The target is an anti-sigma factor antagonist from the bacterium Nonomuraea, and the binder is a nanobody. Every structure and binding effect described here is computed, not measured.

Target sequence: MLSPHRSAPEKGERMQEASMEMRTDEVLQVTLRGEIDFTNSTEINKRIKEAVTEYRPAAVRVDLSAVTFIDSTGVGVLVNAMRMANAARSEFRVVGPNRRISDQLRTMGLLAAFGLA

Starting nanobody: QVQLAESGGGLVQAGGSLRLSCAASGRTSSIKAMGWFRQAPGKERDFVAGIGDDGGRIYYADSVKGRFTITRDNYKNTLYLQMDSLKPEDTAVYYCKGELRYGDPSDFEEVWGQGTLVTVSS

Co-folded model of the target and the binder:
């Protein structure tokens, strides 16, 4: 039998892999978590686009420090975020990739584009 | 310069099977990953199954694991979705998605097919 639940629906489950925060210094912080792959890339792209359109930040920063895995689709999310920021004349950087992800981005020639080199 | 065309949708009774096909044409060597998404009436488009770079990681949504099988035939440039043990909840328009890269790593695109309708009756 179902036990009573007191809590309101958790937003974290709906998008645990991504959160957006407009910082006081006009930076849109995009925090990614866990595995960023084919299963969630379309929703993440949509949320980043909505945030950039709504907040019109001076800079977009994508934090990968809690990301454990990224596939080619996940790299596409980063490229799309960069393109969106560039189109909005917003600065763009990626911060905090672990060593394996950093090596992956280096092999693809993306370190400089993402502000990591 | 890549087009995707889905086929194989139709009406089927619960417990039945269908096989969807997604034929790719154009600059198909640019396609690095492919997958299936679906959109039920009144809902957002949801992930179903995907295959990463040539022979890469295979992904399934939890709701279809064990019932659906994704395969890719690179010689025919065709992606397949074998759907077994179908349920009314699988009723949706099924879309094929391709992810393209053109040599330059920053040159990344998505392409989608027109969709094929699958209706599962009880």

The site centers on target loop residues Phe38 and Asp71, flanked by helices carrying Thr42, Lys46, Ser72, Thr73, Arg83 and Met108. Numbering runs sequentially along each chain, without an antibody scheme. All mutations are in the nanobody, and each variant is built on the best design so far, called the parent sequence.

## Variant 1: Tyr59 and Phe108

Tyr59 to Arg accompanies Phe108 to Trp. Tyr59, in CDR2, lies against target Asp37, Phe38 and Thr39 and hydrogen-bonds to Asp71. Phe108, in CDR3, covers target Ser72 and Gly76 and has a backbone hydrogen bond to Arg83.

Relative to the parent sequence, the pair is predicted to disfavor complex formation. No reliable pose emerges, suggesting that at least one original ring fits better than its replacement.

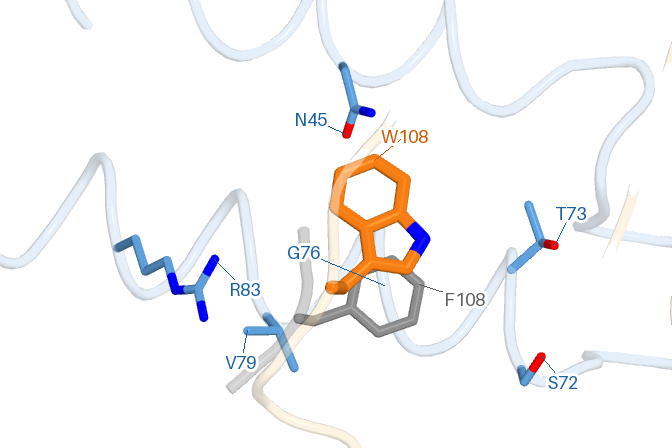
Phe108 to Trp near target Ser72, Gly76 and Arg83, with the old side chain gray, the new one orange and target residues blue. Each close-up shows one of several predicted models, with close polar atoms joined by dashes; the text follows the consensus of the predictions, so the two can differ.

## Variant 2: Gly50 and Ser106

Consider Gly50 to Asp in CDR2 and Ser106 to Tyr in CDR3. The glycine grazes target Phe38, and the serine's backbone bonds to target Arg83. Predicted affinity drops sharply, and the binder cannot be placed with confidence. A charge beside the target's hydrophobic ring may be costly, as may tyrosine's bulk.

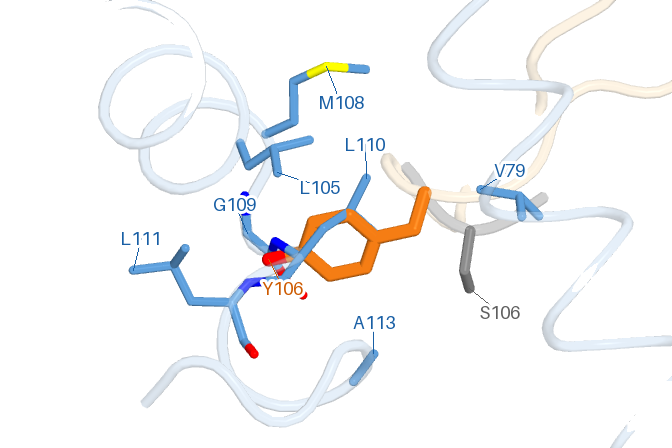
Ser106 to Tyr, overlaid on the parent pose near target Val79, Met108 and Leu110.

## Variant 3: Gly35, Arg57 and Asp107

Gly35 to Pro and Arg57 to Asp alter residues that brush the target, at Phe38 and at Glu35 and Phe69 respectively. Asp107 to Ser replaces the salt-bridge partner of target Arg83. With all three, the nanobody is expected to bind far worse. Its pose is uncertain, but proline could strain the fold, and Asp57 could repel target Glu35.

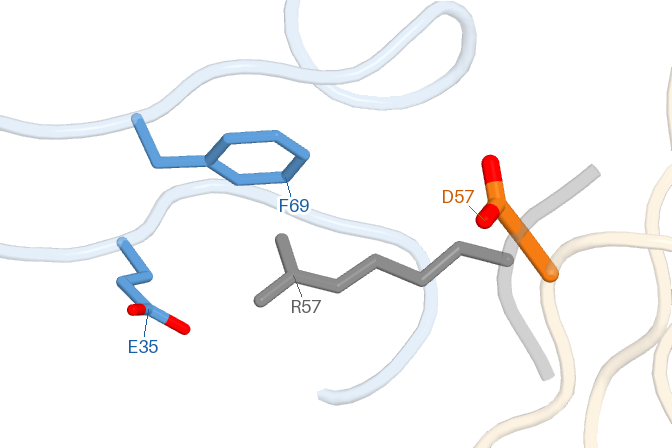
Arg57 to Asp, overlaid on the parent pose beside target Glu35 and Phe69.

## Variant 4: Arg101 and Phe108

Arg101 to Ile changes a CDR3 residue skimming target Ser72 and Met108, while Phe108 to Pro replaces the ring over target Gly76. In the model, they seem to strongly disfavor complex formation, leaving no dependable pose. Proline probably sacrifices packing and constrains the loop.

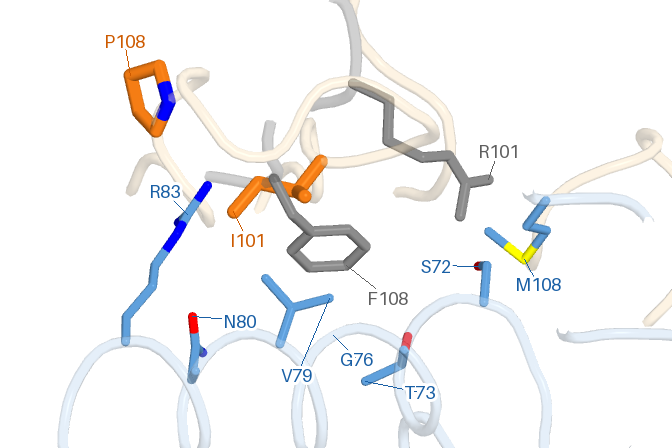
Phe108 to Pro and Arg101 to Ile, overlaid on the parent pose near target Ser72, Gly76 and Arg83.

## Variant 5: Gly50 and Arg101

Take Gly50 to Leu with Arg101 to Val, at positions lightly touching target Phe38 and Ser72 respectively. Computed affinity is much lower, with no convincing pose. Position 50 may lack room for a side chain, though the two effects cannot be separated here.

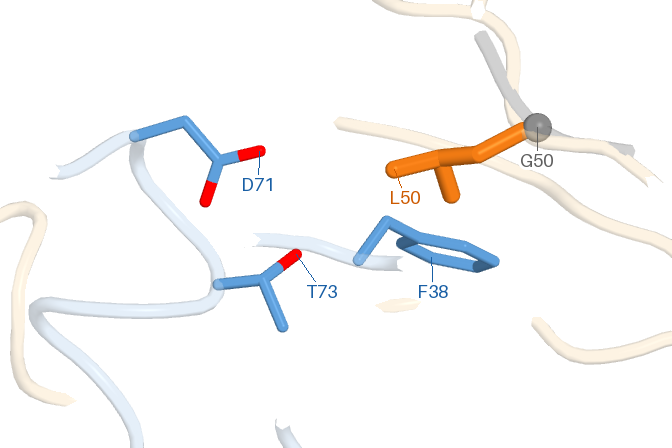
Gly50 to Leu, overlaid on the parent pose near target Phe38, Asp71 and Thr73.

## Variant 6: Ala33, Asp107 and Glu109

Ala33 to Lys in CDR1 joins Asp107 to Asn and Glu109 to Tyr in CDR3. Ala33 rests on target Phe38, Asp107 pairs with target Arg83, and Glu109 has no lasting contact. If these mutations are made, the nanobody is predicted to bind far better, and this becomes the parent sequence.

Lys33 still meets target Phe38, adding a salt bridge to Asp71 and a hydrogen bond to Thr73. Tyr109 leans on target Arg83, which Asn107 now only grazes. The gains apparently outweigh losing both the old salt bridge and binder Asp53's hydrogen bond to target Ser72, although no single mutation can be credited.

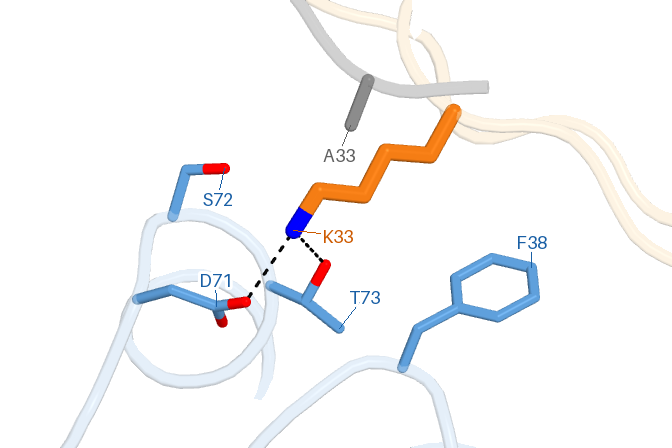
Ala33 to Lys beside target Phe38, Asp71, Ser72 and Thr73.

## Variant 7: Lys33 and Gly50

Lys33 to Arg changes the partner of target Asp71, and Gly50 to Asn adds a side chain near target Phe38. Together they are predicted to disfavor complex formation. The binder relocates, with Arg33 against target Arg23 and Thr24, and Asn50 bonded to the backbone of target Met22. The larger residues may crowd the original site.

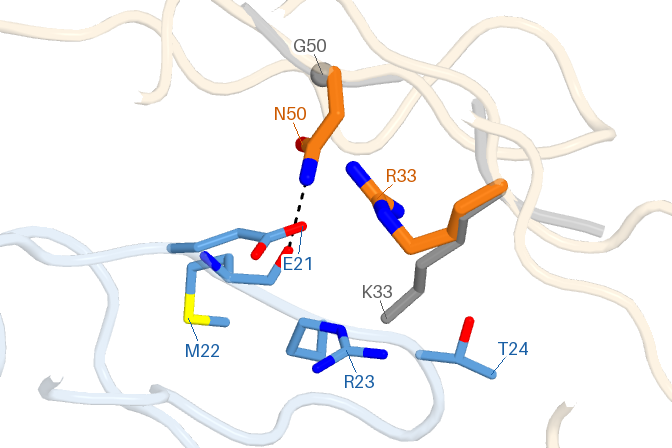
Lys33 to Arg and Gly50 to Asn near target Met22, Arg23 and Thr24, with the parent overlaid on the new pose.

## Variant 8: Glu99 and Phe108

Consider Glu99 to Phe and Phe108 to Gly, both in CDR3. Glu99 touches target Phe38 and hydrogen-bonds to Thr73, while Phe108 now covers target Thr73 and Gly76. Modelled affinity falls steeply, and no clear pose remains. Giving up a hydrogen-bond acceptor and a packing ring together is a plausible cause.

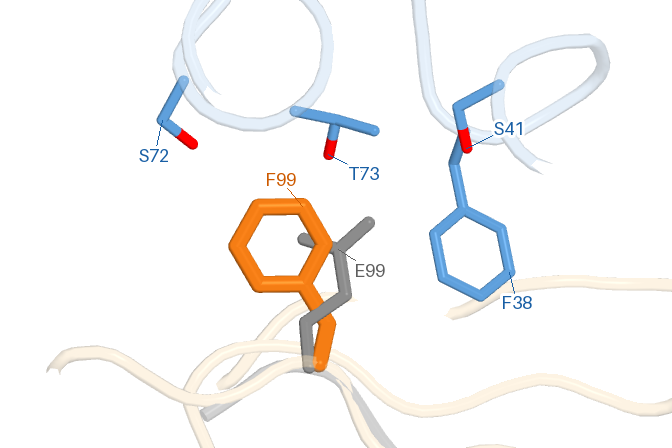
Glu99 to Phe, overlaid on the parent pose near target Phe38 and Thr73.

## Variant 9: Tyr59, Ser106 and Phe108

Tyr59 to Glu replaces a ring on the target's Phe38 loop, while Ser106 to His and Phe108 to Pro change both residues whose backbones hold target Arg83. With these, the nanobody is expected to bind much worse. It sits differently, with Glu59 just reaching target Thr39 and the other two disengaged. Repulsion from target Asp37 and a distorted CDR3 could both contribute.

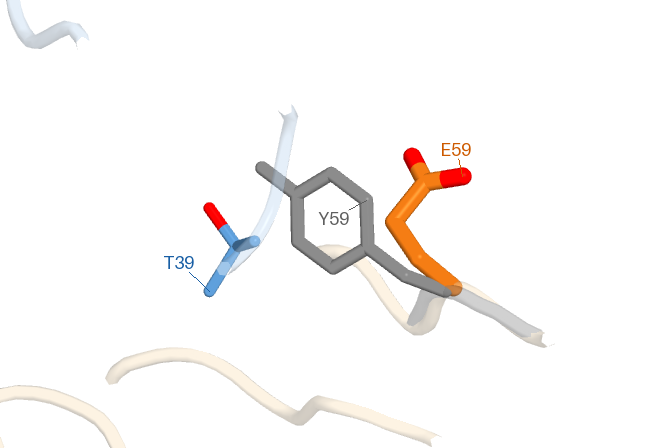
Tyr59 to Glu near target Thr39, with the parent overlaid on the new pose.

## Variant 10: Ile31 and Tyr59

Ile31 to Leu alters a CDR1 residue with no stable contact, and Tyr59 to Trp enlarges the ring against target Asp37, Phe38 and Thr39. The pair is predicted to favor complex formation, and both enter the parent sequence.

Trp59 lies on target Phe38 and Thr39, Leu31 stays uninvolved, and binder Lys33 gains a hydrogen bond to target Ser72. The broader ring may cover the loop better, though leucine could help indirectly.

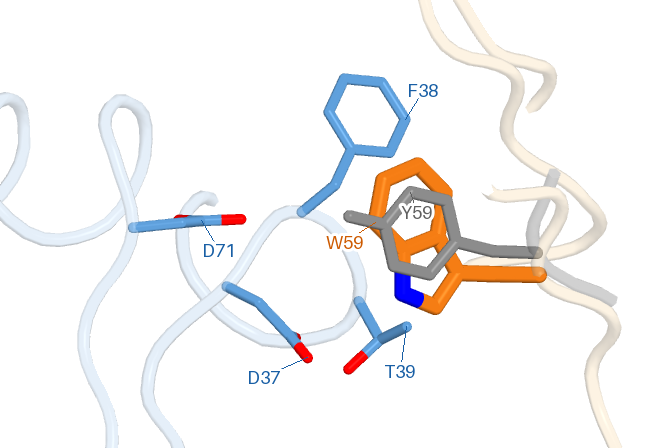
Tyr59 to Trp beside target Asp37, Phe38, Thr39 and Asp71.

## Variant 11: Glu99 and Phe108

Take Glu99 to Tyr with Phe108 to Tyr, changing two residues that contact target Thr73. Predicted affinity is lowered, and the binder adopts another pose. Tyr99 meets target Phe38 and Phe69 and bonds to Asp71, while Tyr108 meets target Glu35 and Phe69 and bonds through its backbone to Arg100. The original arrangement perhaps cannot accommodate the added bulk.

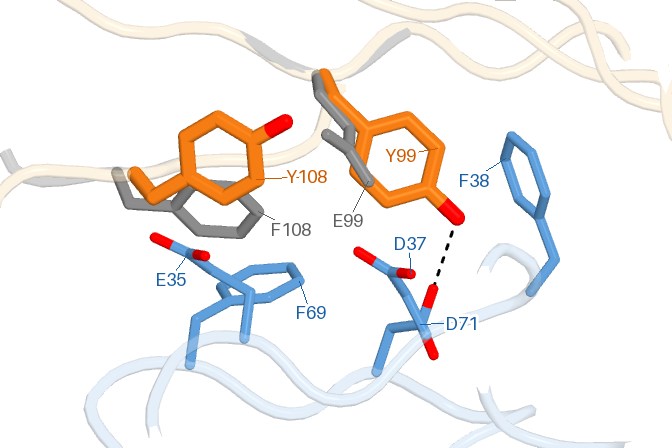
Glu99 to Tyr and Phe108 to Tyr near target Glu35, Phe38, Phe69 and Asp71, with the parent overlaid on the new pose.

## Variant 12: Arg101 and Pro105

Arg101 to Asn comes with Pro105 to Arg. Arg101 skims target Ser72, and Pro105, also in CDR3, nestles against target Met108 and Leu110. If both are changed, the nanobody is predicted to bind worse.

The pose shifts, and Arg105 retains only target Met108. New contacts form elsewhere, but binder Phe37 leaves target Thr42 and binder Glu99 leaves target Phe38. Compact proline probably suits its hydrophobic patch better than charged arginine does.

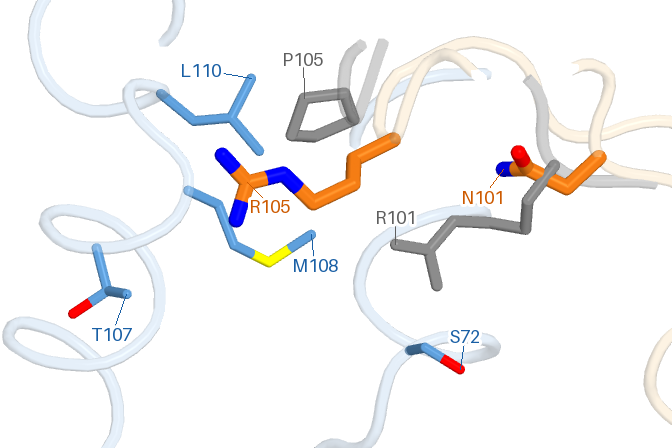
Pro105 to Arg and Arg101 to Asn near target Ser72, Met108 and Leu110.

## Variant 13: Met34 and Trp59

Met34 to Ile changes a CDR1 residue in marginal contact with target Phe38, and Trp59 to Thr replaces the ring over target Phe38 and Thr39. In the model, they seem to strongly disfavor complex formation. Ile34 stays marginal and Thr59 loses contact. As the binder shifts, its Phe47 comes off target Phe38 and its Tyr109 off target Arg83, suggesting that the large ring steadies the wider interface.

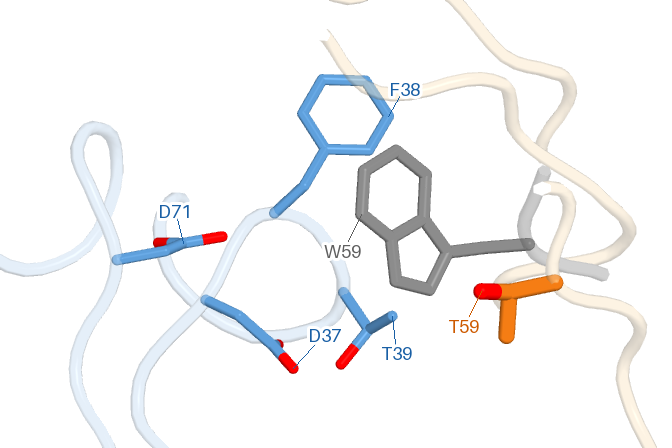
Trp59 to Thr beside target Asp37, Phe38 and Thr39.

## Variant 14: Arg101 and Glu110

Consider Arg101 to Val and Glu110 to Asp in CDR3. The arginine grazes target Ser72, and the glutamate hydrogen-bonds to target Asn45. Computed affinity is raised, and both join the parent sequence.

Val101 has no persistent contact and Asp110 only brushes target Asn45 and Asn80, so the contacts do not explain the gain. Valine's acceptability here does hint that Leu50 is the trouble in variant 5.

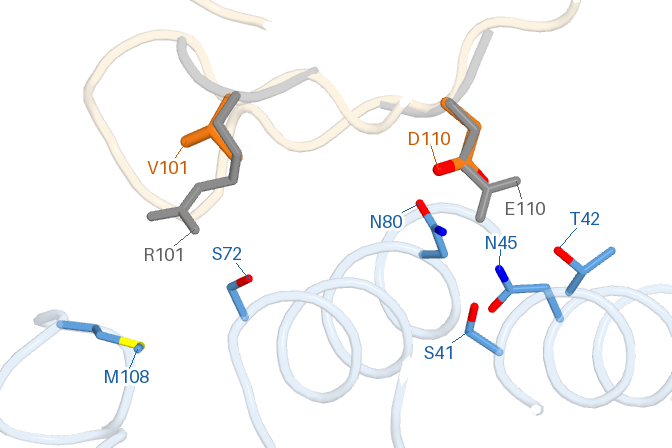
Glu110 to Asp and Arg101 to Val near target Asn45, Ser72 and Asn80.

## Variant 15: Lys33, Asn107 and Tyr109

Lys33 to Ala changes the residue engaging target Phe38, Asp71 and Ser72, while Asn107 to Gly and Tyr109 to Glu change two neighbors of target Arg83. With all three, the nanobody is expected to bind far worse, and no trustworthy pose is found. Losing the lysine's salt bridge and the tyrosine's packing is a likely cause, and glycine may loosen CDR3.

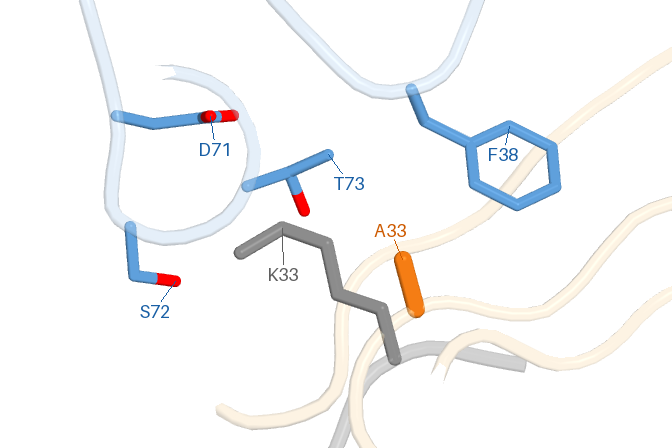
Lys33 to Ala beside target Phe38, Asp71 and Ser72.

## Variant 16: Glu99 and Asn107

Glu99 to Ile replaces a hydrogen-bond partner of target Thr73, and Asn107 to Leu alters a glancing contact with target Arg83. They are predicted to greatly disfavor complex formation. The pose is unresolved, but isoleucine cannot accept that hydrogen bond, which may leave the target's hydroxyl unsatisfied.

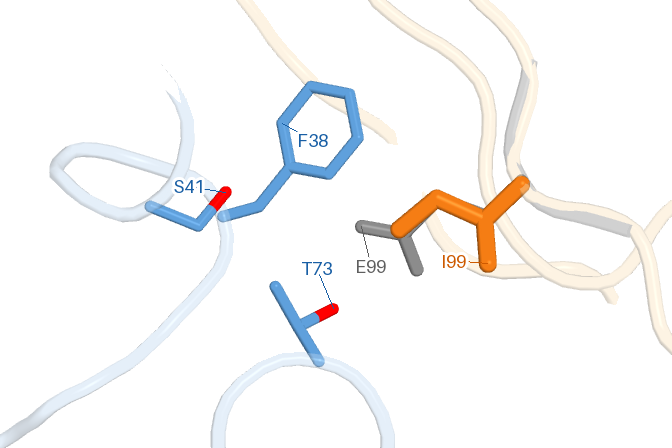
Glu99 to Ile, overlaid on the parent pose near target Phe38, Ser41 and Thr73.

## Variant 17: Trp59, Phe108 and Tyr109

Take Trp59 to Tyr, Phe108 to Pro and Tyr109 to Asp, replacing rings on target Phe38, Gly76 and Arg83 respectively. Modelled affinity is far lower, without a reliable pose. Since earlier parent sequences accommodate Tyr59, the two CDR3 mutations are the likelier cause.

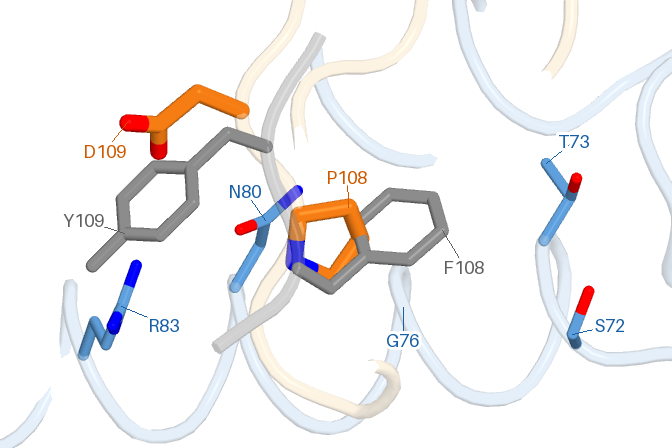
Phe108 to Pro and Tyr109 to Asp near target Thr73, Gly76 and Arg83.

## Variant 18: Lys33 and Phe108

Lys33 to Ala replaces the partner of target Asp71, and Phe108 to Tyr adds a hydroxyl to the ring over target Thr73 and Gly76. If both are made, the nanobody is predicted to bind worse.

Ala33 keeps only target Phe38. Tyr108 lies against target Gly76, Val79 and Asn80 and retains the backbone bond to Arg83, while binder Trp59 picks up target Asp37. The new packing apparently does not repay the lost polar contacts.

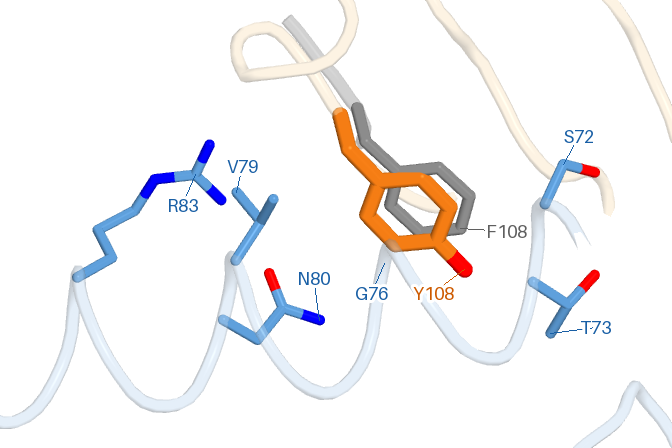
Phe108 to Tyr near target Gly76, Val79, Asn80 and Arg83.

## What the predictions favor

The best design is variant 14, predicted to bind far better than the start. It carries Ile31 to Leu, Ala33 to Lys, Tyr59 to Trp, Arg101 to Val, Asp107 to Asn, Glu109 to Tyr and Glu110 to Asp.

Final sequence: QVQLAESGGGLVQAGGSLRLSCAASGRTSSLKKMGWFRQAPGKERDFVAGIGDDGGRIWYADSVKGRFTITRDNYKNTLYLQMDSLKPEDTAVYYCKGELVYGDPSNFYDVWGQGTLVTVSS

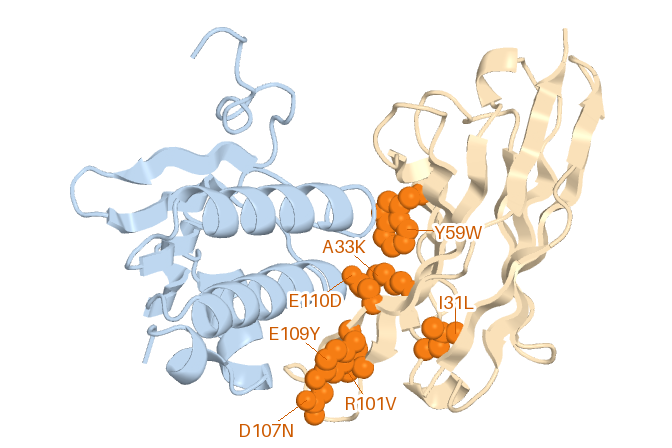
The final complex, with the target pale blue, the binder pale orange and side chains that differ from the start as orange spheres.

Because mutations always come in groups, preferences at single positions are inferences. The predictions favor surrounding target Phe38 with the binder's aromatic Phe37, Phe47 and Trp59, plus three long, charged side chains whose tips find polar partners. Lys33 reaches target Asp71 and Ser72, Lys97 reaches target Ser41 and Thr42, and Glu99 reaches target Thr73. In the framework, Glu44 pairs with target Lys46 and Trp112 rests on target Thr42.

Along CDR3, the models favor compact Pro105 on target Met108, Phe108 over target Thr73 and Gly76, and aromatic Tyr109 against target Arg83, which the backbones of binder residues 106 and 108 also hold. Binder positions 31, 101 and 110 allow some change, and a salt bridge from 107 appears dispensable. The predictions argue against adding a side chain at 50, placing small or charged residues at 59, trading Glu99 for a hydrophobic or aromatic residue, replacing Lys33, or putting proline or glycine at 108.